# Changing a nanobody against a bacterial ester cyclase

Target, a bacterial ester cyclase: MTPEQAKELIRHIMEDGFNQQDISVVEASFTEDYVRHGYGGPSANSLAEHIKSLKNYHSALTEARFEIQQMVSDGESVAVRYILRGVHTGTFMGVEPSGNEIERHAVAIFTIRNNKVVEGHIVSDSGGLLEQLQNK

Starting nanobody (VHH): EVQLVESGGGLVQPGGSLTLSCAASGFTFSKYDMAWYRQAPGKKRELVAYISEGGDPDYMKSVKGRFTISRDNAKNSVYLQMNSLRAEDTAVYYCAALDGFFYPKYWGQGTLVTVSS

Here is the predicted structure of the unmutated complex.
Amino acid sequence: MTPEQAKELIRHIMEDGFNQQDISVVEASFTEDYVRHGYGGPSANSLAEHIKSLKNYHSALTEARFEIQQMVSDGESVAVRYILRGVHTGTFMGVEPSGNEIERHAVAIFTIRNNKVVEGHIVSDSGGLLEQLQNK
Amino acid sequence: EVQLVESGGGLVQPGGSLTLSCAASGFTFSKYDMAWYRQAPGKKRELVAYISEGGDPDYMKSVKGRFTISRDNAKNSVYLQMNSLRAEDTAVYYCAALDGFFYPKYWGQGTLVTVSS
């Protein structure tokens, strides 16, 4: 892929697959043995686990969305800086809904092989998530 | 059979320190995020500290700077170092394993920490 094509794939995944909850986009765009390495957030060891975690975000956070801030790519990897936003309206990490707005800054590096994402490393800002969930 | 067994609770004076330990068995410990919760009588359960599988911690505001969560995947254990203890830290402390969906899937039975003169 060109760097522009790789960025467009990741934008499609995040906007249509996650933000618009089109699971078919996620199923078409990731390998079945996809591995997500979470740092300050959840890990996943398969596409099935990855999909379950995306659904859990939406069940716990009303209007959950990844807001893309910046992307860079060499065509085989894409680094994306984004903000996860939503409202804490369902049980999340064993914490009852607070009604608080959640804001988590993150950087992900995705590896693309044969036009599919095979691996991801996601570093999430760990600062204050427990406070955001439990304050008020 | 999955087990999470907390230890290290007890009676301690204000300003004192305790180390809680949680030994895990029956599941692949290194794949789970781990957390410490606490519950005082008549209070809601609180998420005190969290540590990802990769070792990245987070804390509730009132314990930040005083408590340190750590994990040892070789020993299937998670720890909570509690310093500068206060009366409001008195609670039953629970270890939990969170699966990849931020869900507390396994719980320990708890260990009591009492901070009193």

The site spans target loops around G40–S43 and F92–V95, with helical residues at E49–N56 and L130–Q134. The binder's framework L47 and CDR2 Y50 rest against target M93 and L130. In its CDR3, F101 lies along the target's E49–N56 stretch, while F102 and P104 meet target M93.

Numbering runs sequentially along each chain, not by an antibody scheme. All structures and binding outcomes are computed predictions, not measurements. Each round changes the reference, meaning the best binder so far.

## Round 1: Y50G, Y59A, P104V

Is this variant going to bind the target worse?

Result: Yes, it is predicted to bind worse. Binder Y50 loses the ring that meets target M93 and L130, while Y59 near target L130 and P104 against target M93 and G94 are also replaced. Lost hydrophobic contact is plausible, but no reliable pose emerges.

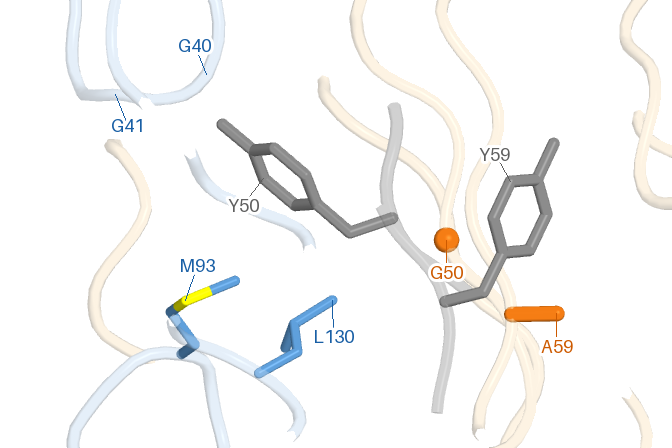
Y50G and Y59A, with old side chains in gray, new ones in orange, and target G40, G41, M93 and L130 in blue. Throughout, dashed lines are the polar contacts of just the one model drawn; a bond that most other predictions lack is treated as absent in the text.

## Round 2: E53S

Which direction does binding move with E53S?

Result: Downward, in the prediction. Binder E53 in CDR2 hydrogen-bonds to target S43. Serine may be too short to do so, although the variant's placement is uncertain.

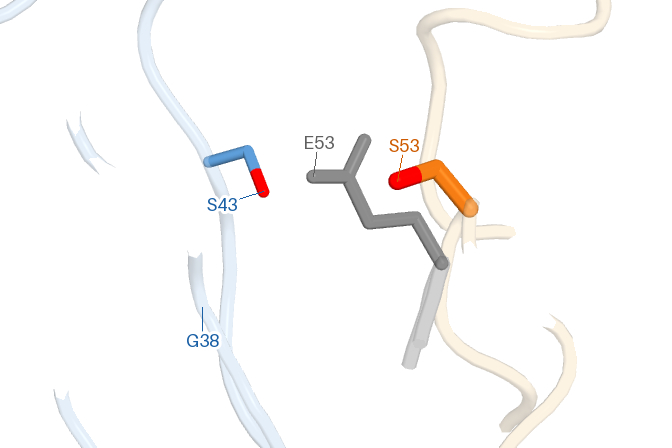
E53S with target G38 and S43.

## Round 3: F102I

Does F102I bring about stronger binding than the reference's?

Result: No, predicted binding weakens. Binder F102 nestles among target G41, P42, Y57, F92 and M93. Isoleucine branches close to the backbone and may fit there poorly, but no dependable pose confirms this.

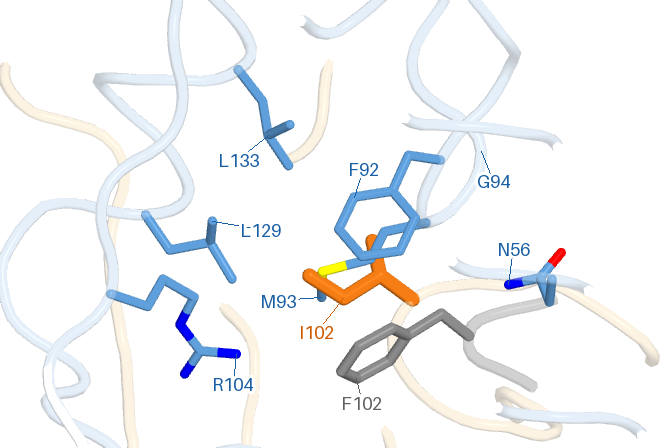
F102I laid onto the earlier pose, with target N56, F92 and M93.

## Round 4: G100S, F102Y, P104A

How do these CDR3 changes affect the bound state?

Result: The modelled bound state is essentially as stable as before, so the reference stays. Binder Y102 keeps contact with target P42, F92 and M93 and adds a hydrogen bond to target R104. Binder S100 only grazes the surface, and A104 loses proline's packing. Gains and losses may cancel.

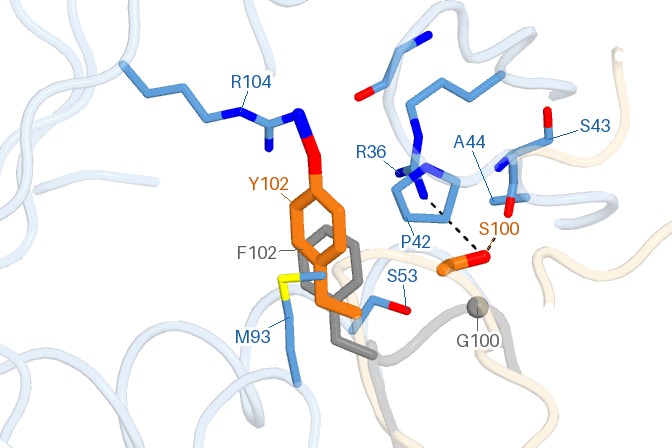
F102Y and G100S with target P42, S43, M93 and R104.

## Round 5: D33N, G100R, F101N

Do these changes make a weaker binder?

Result: Not weaker; predicted to be far stronger, in fact. This becomes the reference.

Where glycine hardly reached the target, binder R100 lies against target S43, forms a backbone-to-backbone hydrogen bond with it, and pairs its positive charge with target E49. Binder N101 trades phenylalanine's broad helix contact for a hydrogen bond to target S53. N33 in CDR1 has no steady contact, and binder E53 and D58 lose hydrogen bonds. The new CDR3 contacts probably outweigh those losses, though this round cannot separate the three changes.

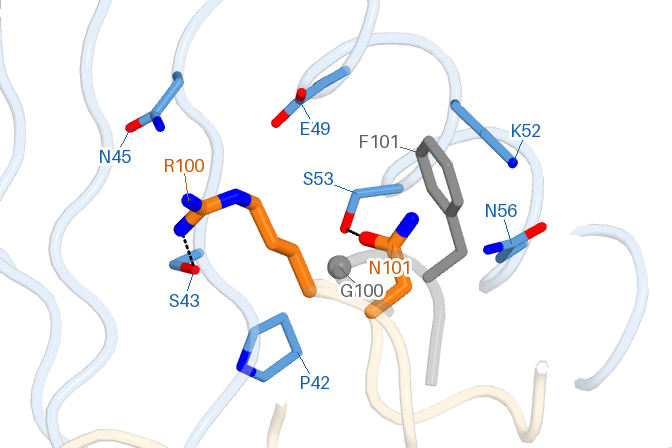
F101N and G100R with target S43, E49 and S53.

## Round 6: Y50S, S52R, D56Y

Do these CDR2 changes weaken binding?

Result: Yes, greatly, by prediction. The binder's Y50 ring disappears, and bulky residues replace its S52 and D56, which brush target G40. Lost packing or crowding could be responsible, but the variant cannot be placed with confidence.

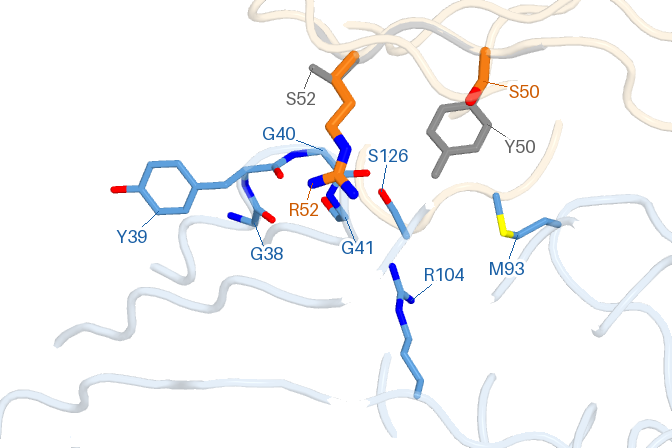
Y50S and S52R laid onto the earlier pose, with target Y39, G40 and M93.

## Round 7: E53F, R100K, N101D

Is this variant going to bind worse?

Result: Yes, it is expected to bind far worse. Binder E53 has no steady contact to lose. K100 keeps a positive charge, but D101 puts a negative one near target E49. Repulsion is only a guess, given three changes and no trustworthy pose.

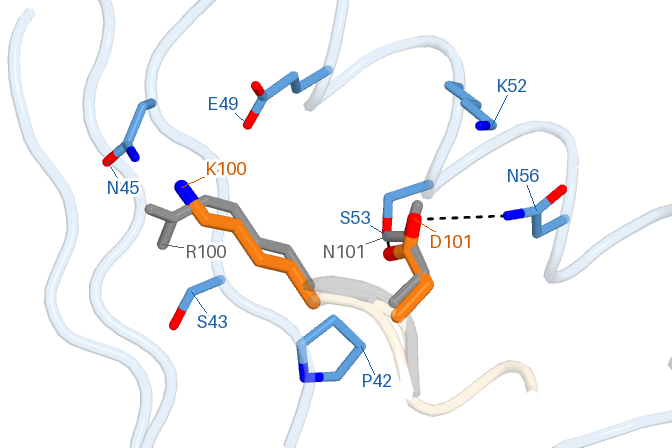
R100K and N101D with target S43, E49 and S53.

## Round 8: Y103E

Which way does binding move with Y103E?

Result: Predicted binding moves upward, and this becomes the reference. Binder Y103 in CDR3 merely skims target T91. Glutamate instead lies against target N56 and F92 and hydrogen-bonds to N56 and the M93 backbone. Its flexible, hydrogen-bond-accepting side chain appears to reach donors that tyrosine leaves unused.

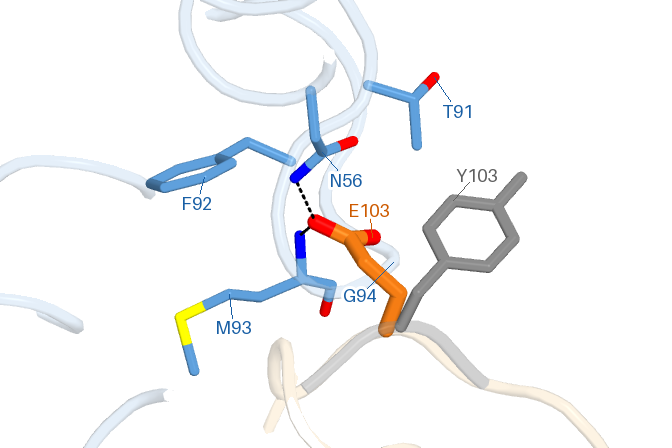
Y103E with target N56, T91, F92 and M93.

## Round 9: R100S, E103I, P104Q

Do these changes give stronger binding than the reference's?

Result: No, computed binding weakens sharply. The salt bridge to target E49 and these positions' hydrogen bonds to target S43, N56 and M93 vanish, as does the proline's packing. All three replacements make only glancing contact and the binder shifts, suggesting that CDR3 loses several anchors together.

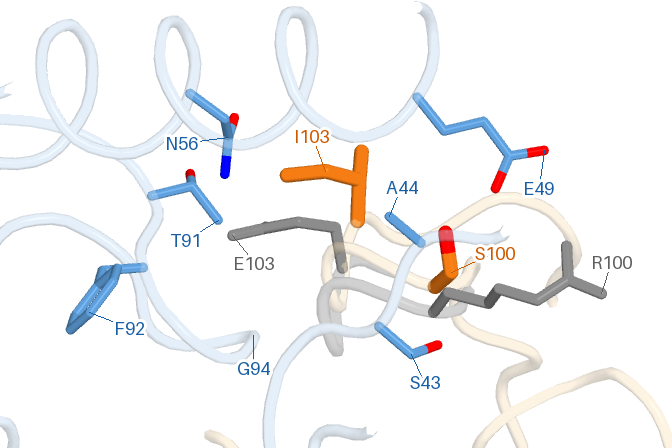
R100S and E103I with target S43, E49, N56 and F92.

## Round 10: R100G

How would you characterise the impact of R100G on the bound state?

Result: The modelled bound state is destabilised. Glycine keeps the backbone hydrogen bond to target S43 but loses the packing there and the salt bridge to target E49. Binder F102 also leaves target G40. This lone reversal suggests that the side chain at 100 contributes to the gain in round 5.

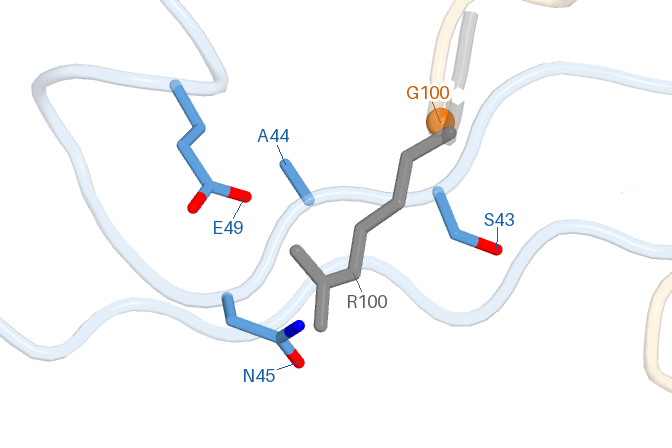
R100G with target S43, A44, N45 and E49.

## Round 11: R100F

Does R100F make this a weaker binder?

Result: Not weaker, just about equivalent in the prediction, so R100 stays. Phenylalanine retains the backbone bond to target S43 and rests against target E49 and K52, while binder D56 gains contact with target G40. Packing can apparently stand in for the salt bridge.

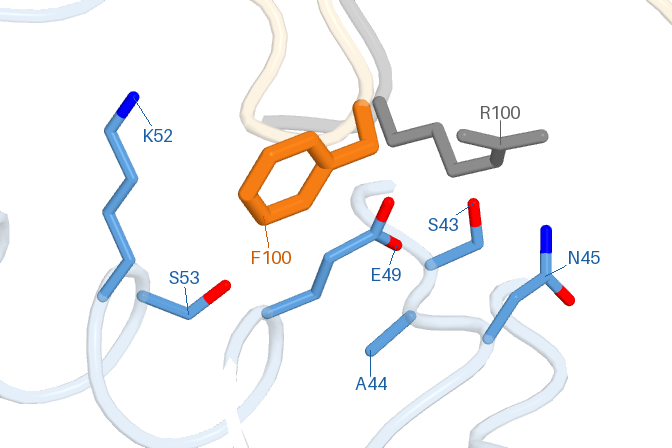
R100F with target S43, E49 and K52.

## Round 12: Y50M

Does Y50M weaken binding?

Result: No, predicted binding looks unaffected, and Y50 stays. Methionine keeps contact with target M93 but not L130, while binder D58 settles against target S126. A sizeable hydrophobic side chain may be enough here.

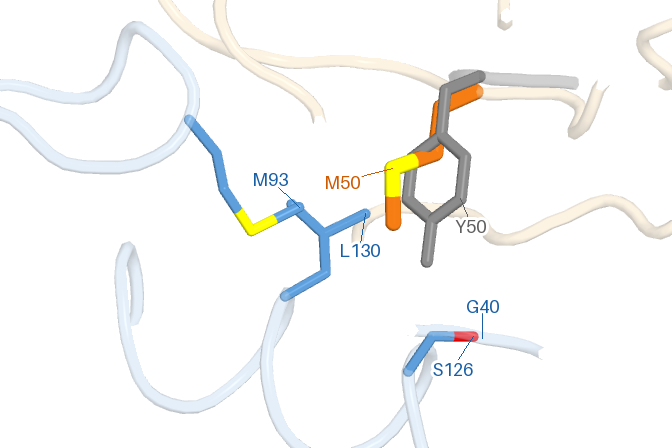
Y50M with target M93, S126 and L130.

## Round 13: S52Y

Is the S52Y variant going to bind worse?

Result: Yes, it is predicted to bind far worse. Tyrosine keeps serine's contact with target G40 and adds a hydrogen bond to its backbone. New contacts also form elsewhere, but binder L47 loses target M93 and V95, and binder Y50 loses M93. The larger residue may lever the binder off this hydrophobic patch, a cost the extra hydrogen bonds seem unable to repay.

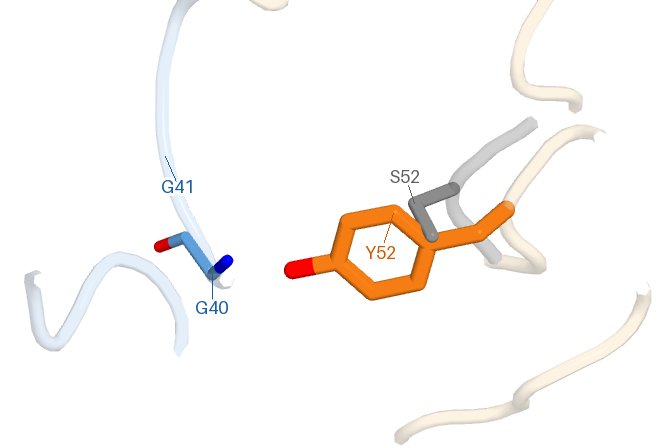
S52Y with target G40 and G41.

## Round 14: N33D, P57I, R100G

Which direction does binding take with these changes?

Result: Downward, as computed. Binder D33 makes no steady contact, and I57 in CDR2 only brushes target S126. The salt bridge to target E49 goes, as does binder N101's hydrogen bond to target S53, although binder D58 gains bonds to the target backbone. R100G alone also lowers predicted binding, so it may explain the drop.

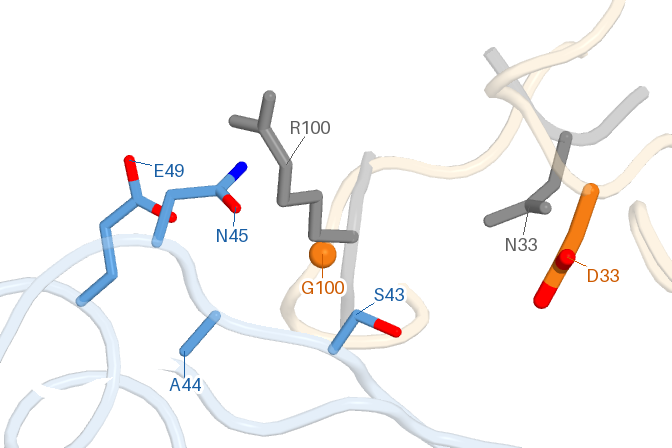
R100G and N33D with target S43 and E49.

## Round 15: Y59R, R100H, F102P

Do these changes bring stronger binding than the reference's?

Result: No, predicted binding weakens greatly. The pose shifts: binder H100 moves to target Y39 and I122–S124, P102 loses phenylalanine's hold on target G40–P42, and R59 finds no steady partner. As in round 13, binder L47 and Y50 leave target M93, which may outweigh the new hydrogen bonds.

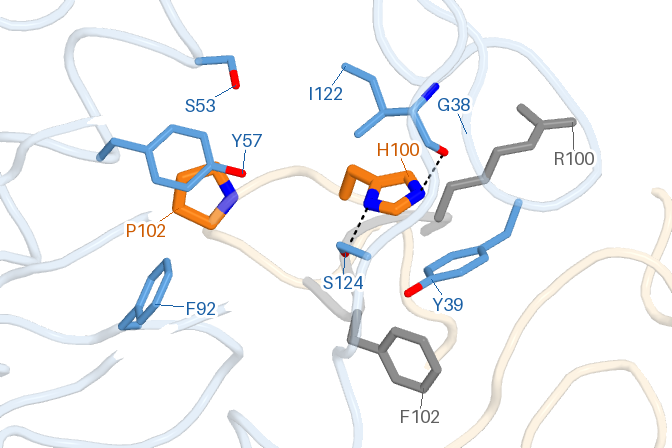
R100H and F102P, with the old binder laid onto the new pose, beside target Y39, Y57, F92 and S124.

## Round 16: R100L, N101Q, F102M

What impact do these changes have on the bound state?

Result: Its predicted stability is about unaltered, and the reference stays. Binder L100 keeps the backbone bond and packing with target S43, Q101 hydrogen-bonds to that residue's backbone, and M102 covers target P42 and M93. Gains elsewhere, including a salt bridge from binder D99 to target K52, may offset losses such as the interactions with target E49 and N56.

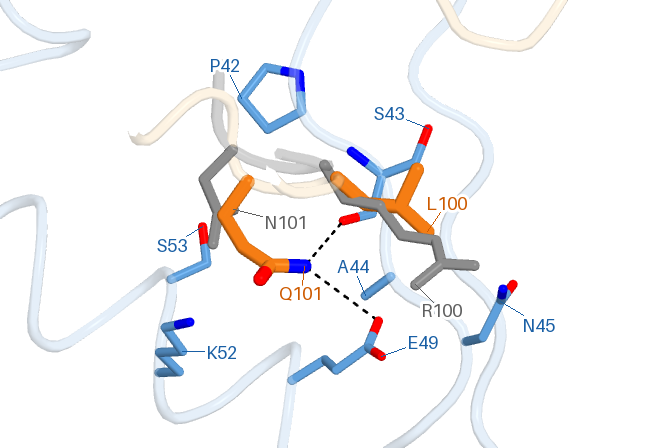
R100L and N101Q with target S43, E49, K52 and S53.

## The final design

The best design comes from round 8 and carries D33N, G100R, F101N and Y103E. It is predicted to bind far better than the start, with a confidently modelled interface.

Final sequence: EVQLVESGGGLVQPGGSLTLSCAASGFTFSKYNMAWYRQAPGKKRELVAYISEGGDPDYMKSVKGRFTISRDNAKNSVYLQMNSLRAEDTAVYYCAALDRNFEPKYWGQGTLVTVSS

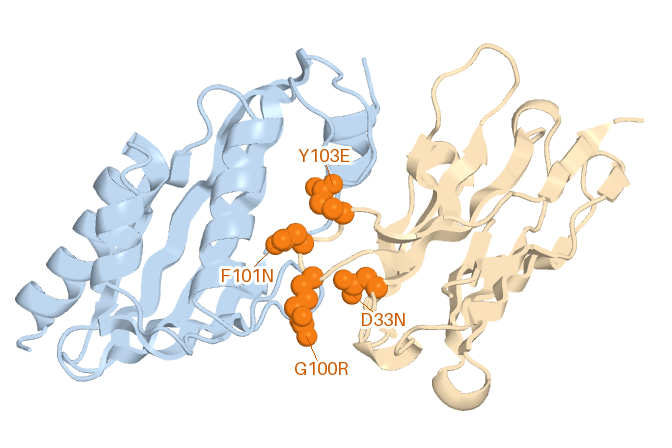
The final complex, with the target pale blue, the binder pale orange and side chains that differ from the start as orange spheres.

## What this target wants

The predictions favor hydrophobic cover over target M93, V95 and L130, supplied by binder L47 and tyrosine or methionine at 50. Binder Y37 and P104 add contact at target M93 and G94, and binder K61 pairs with target E131.

In CDR3, they favor a substantial side chain at 100 that preserves the backbone bond to target S43: arginine, phenylalanine or, alongside other changes, leucine. Position 101 appears to suit a neutral amide facing target S53. Position 102 suits phenylalanine against target P42 and M93, with tyrosine and methionine tolerated in combinations. At 103, glutamate supplies hydrogen bonds to target N56 and M93.

The predictions argue against glycine at binder position 100, isoleucine at 102 and bulk at 52. They also disfavor gaining hydrogen bonds at the price of the packing around target M93.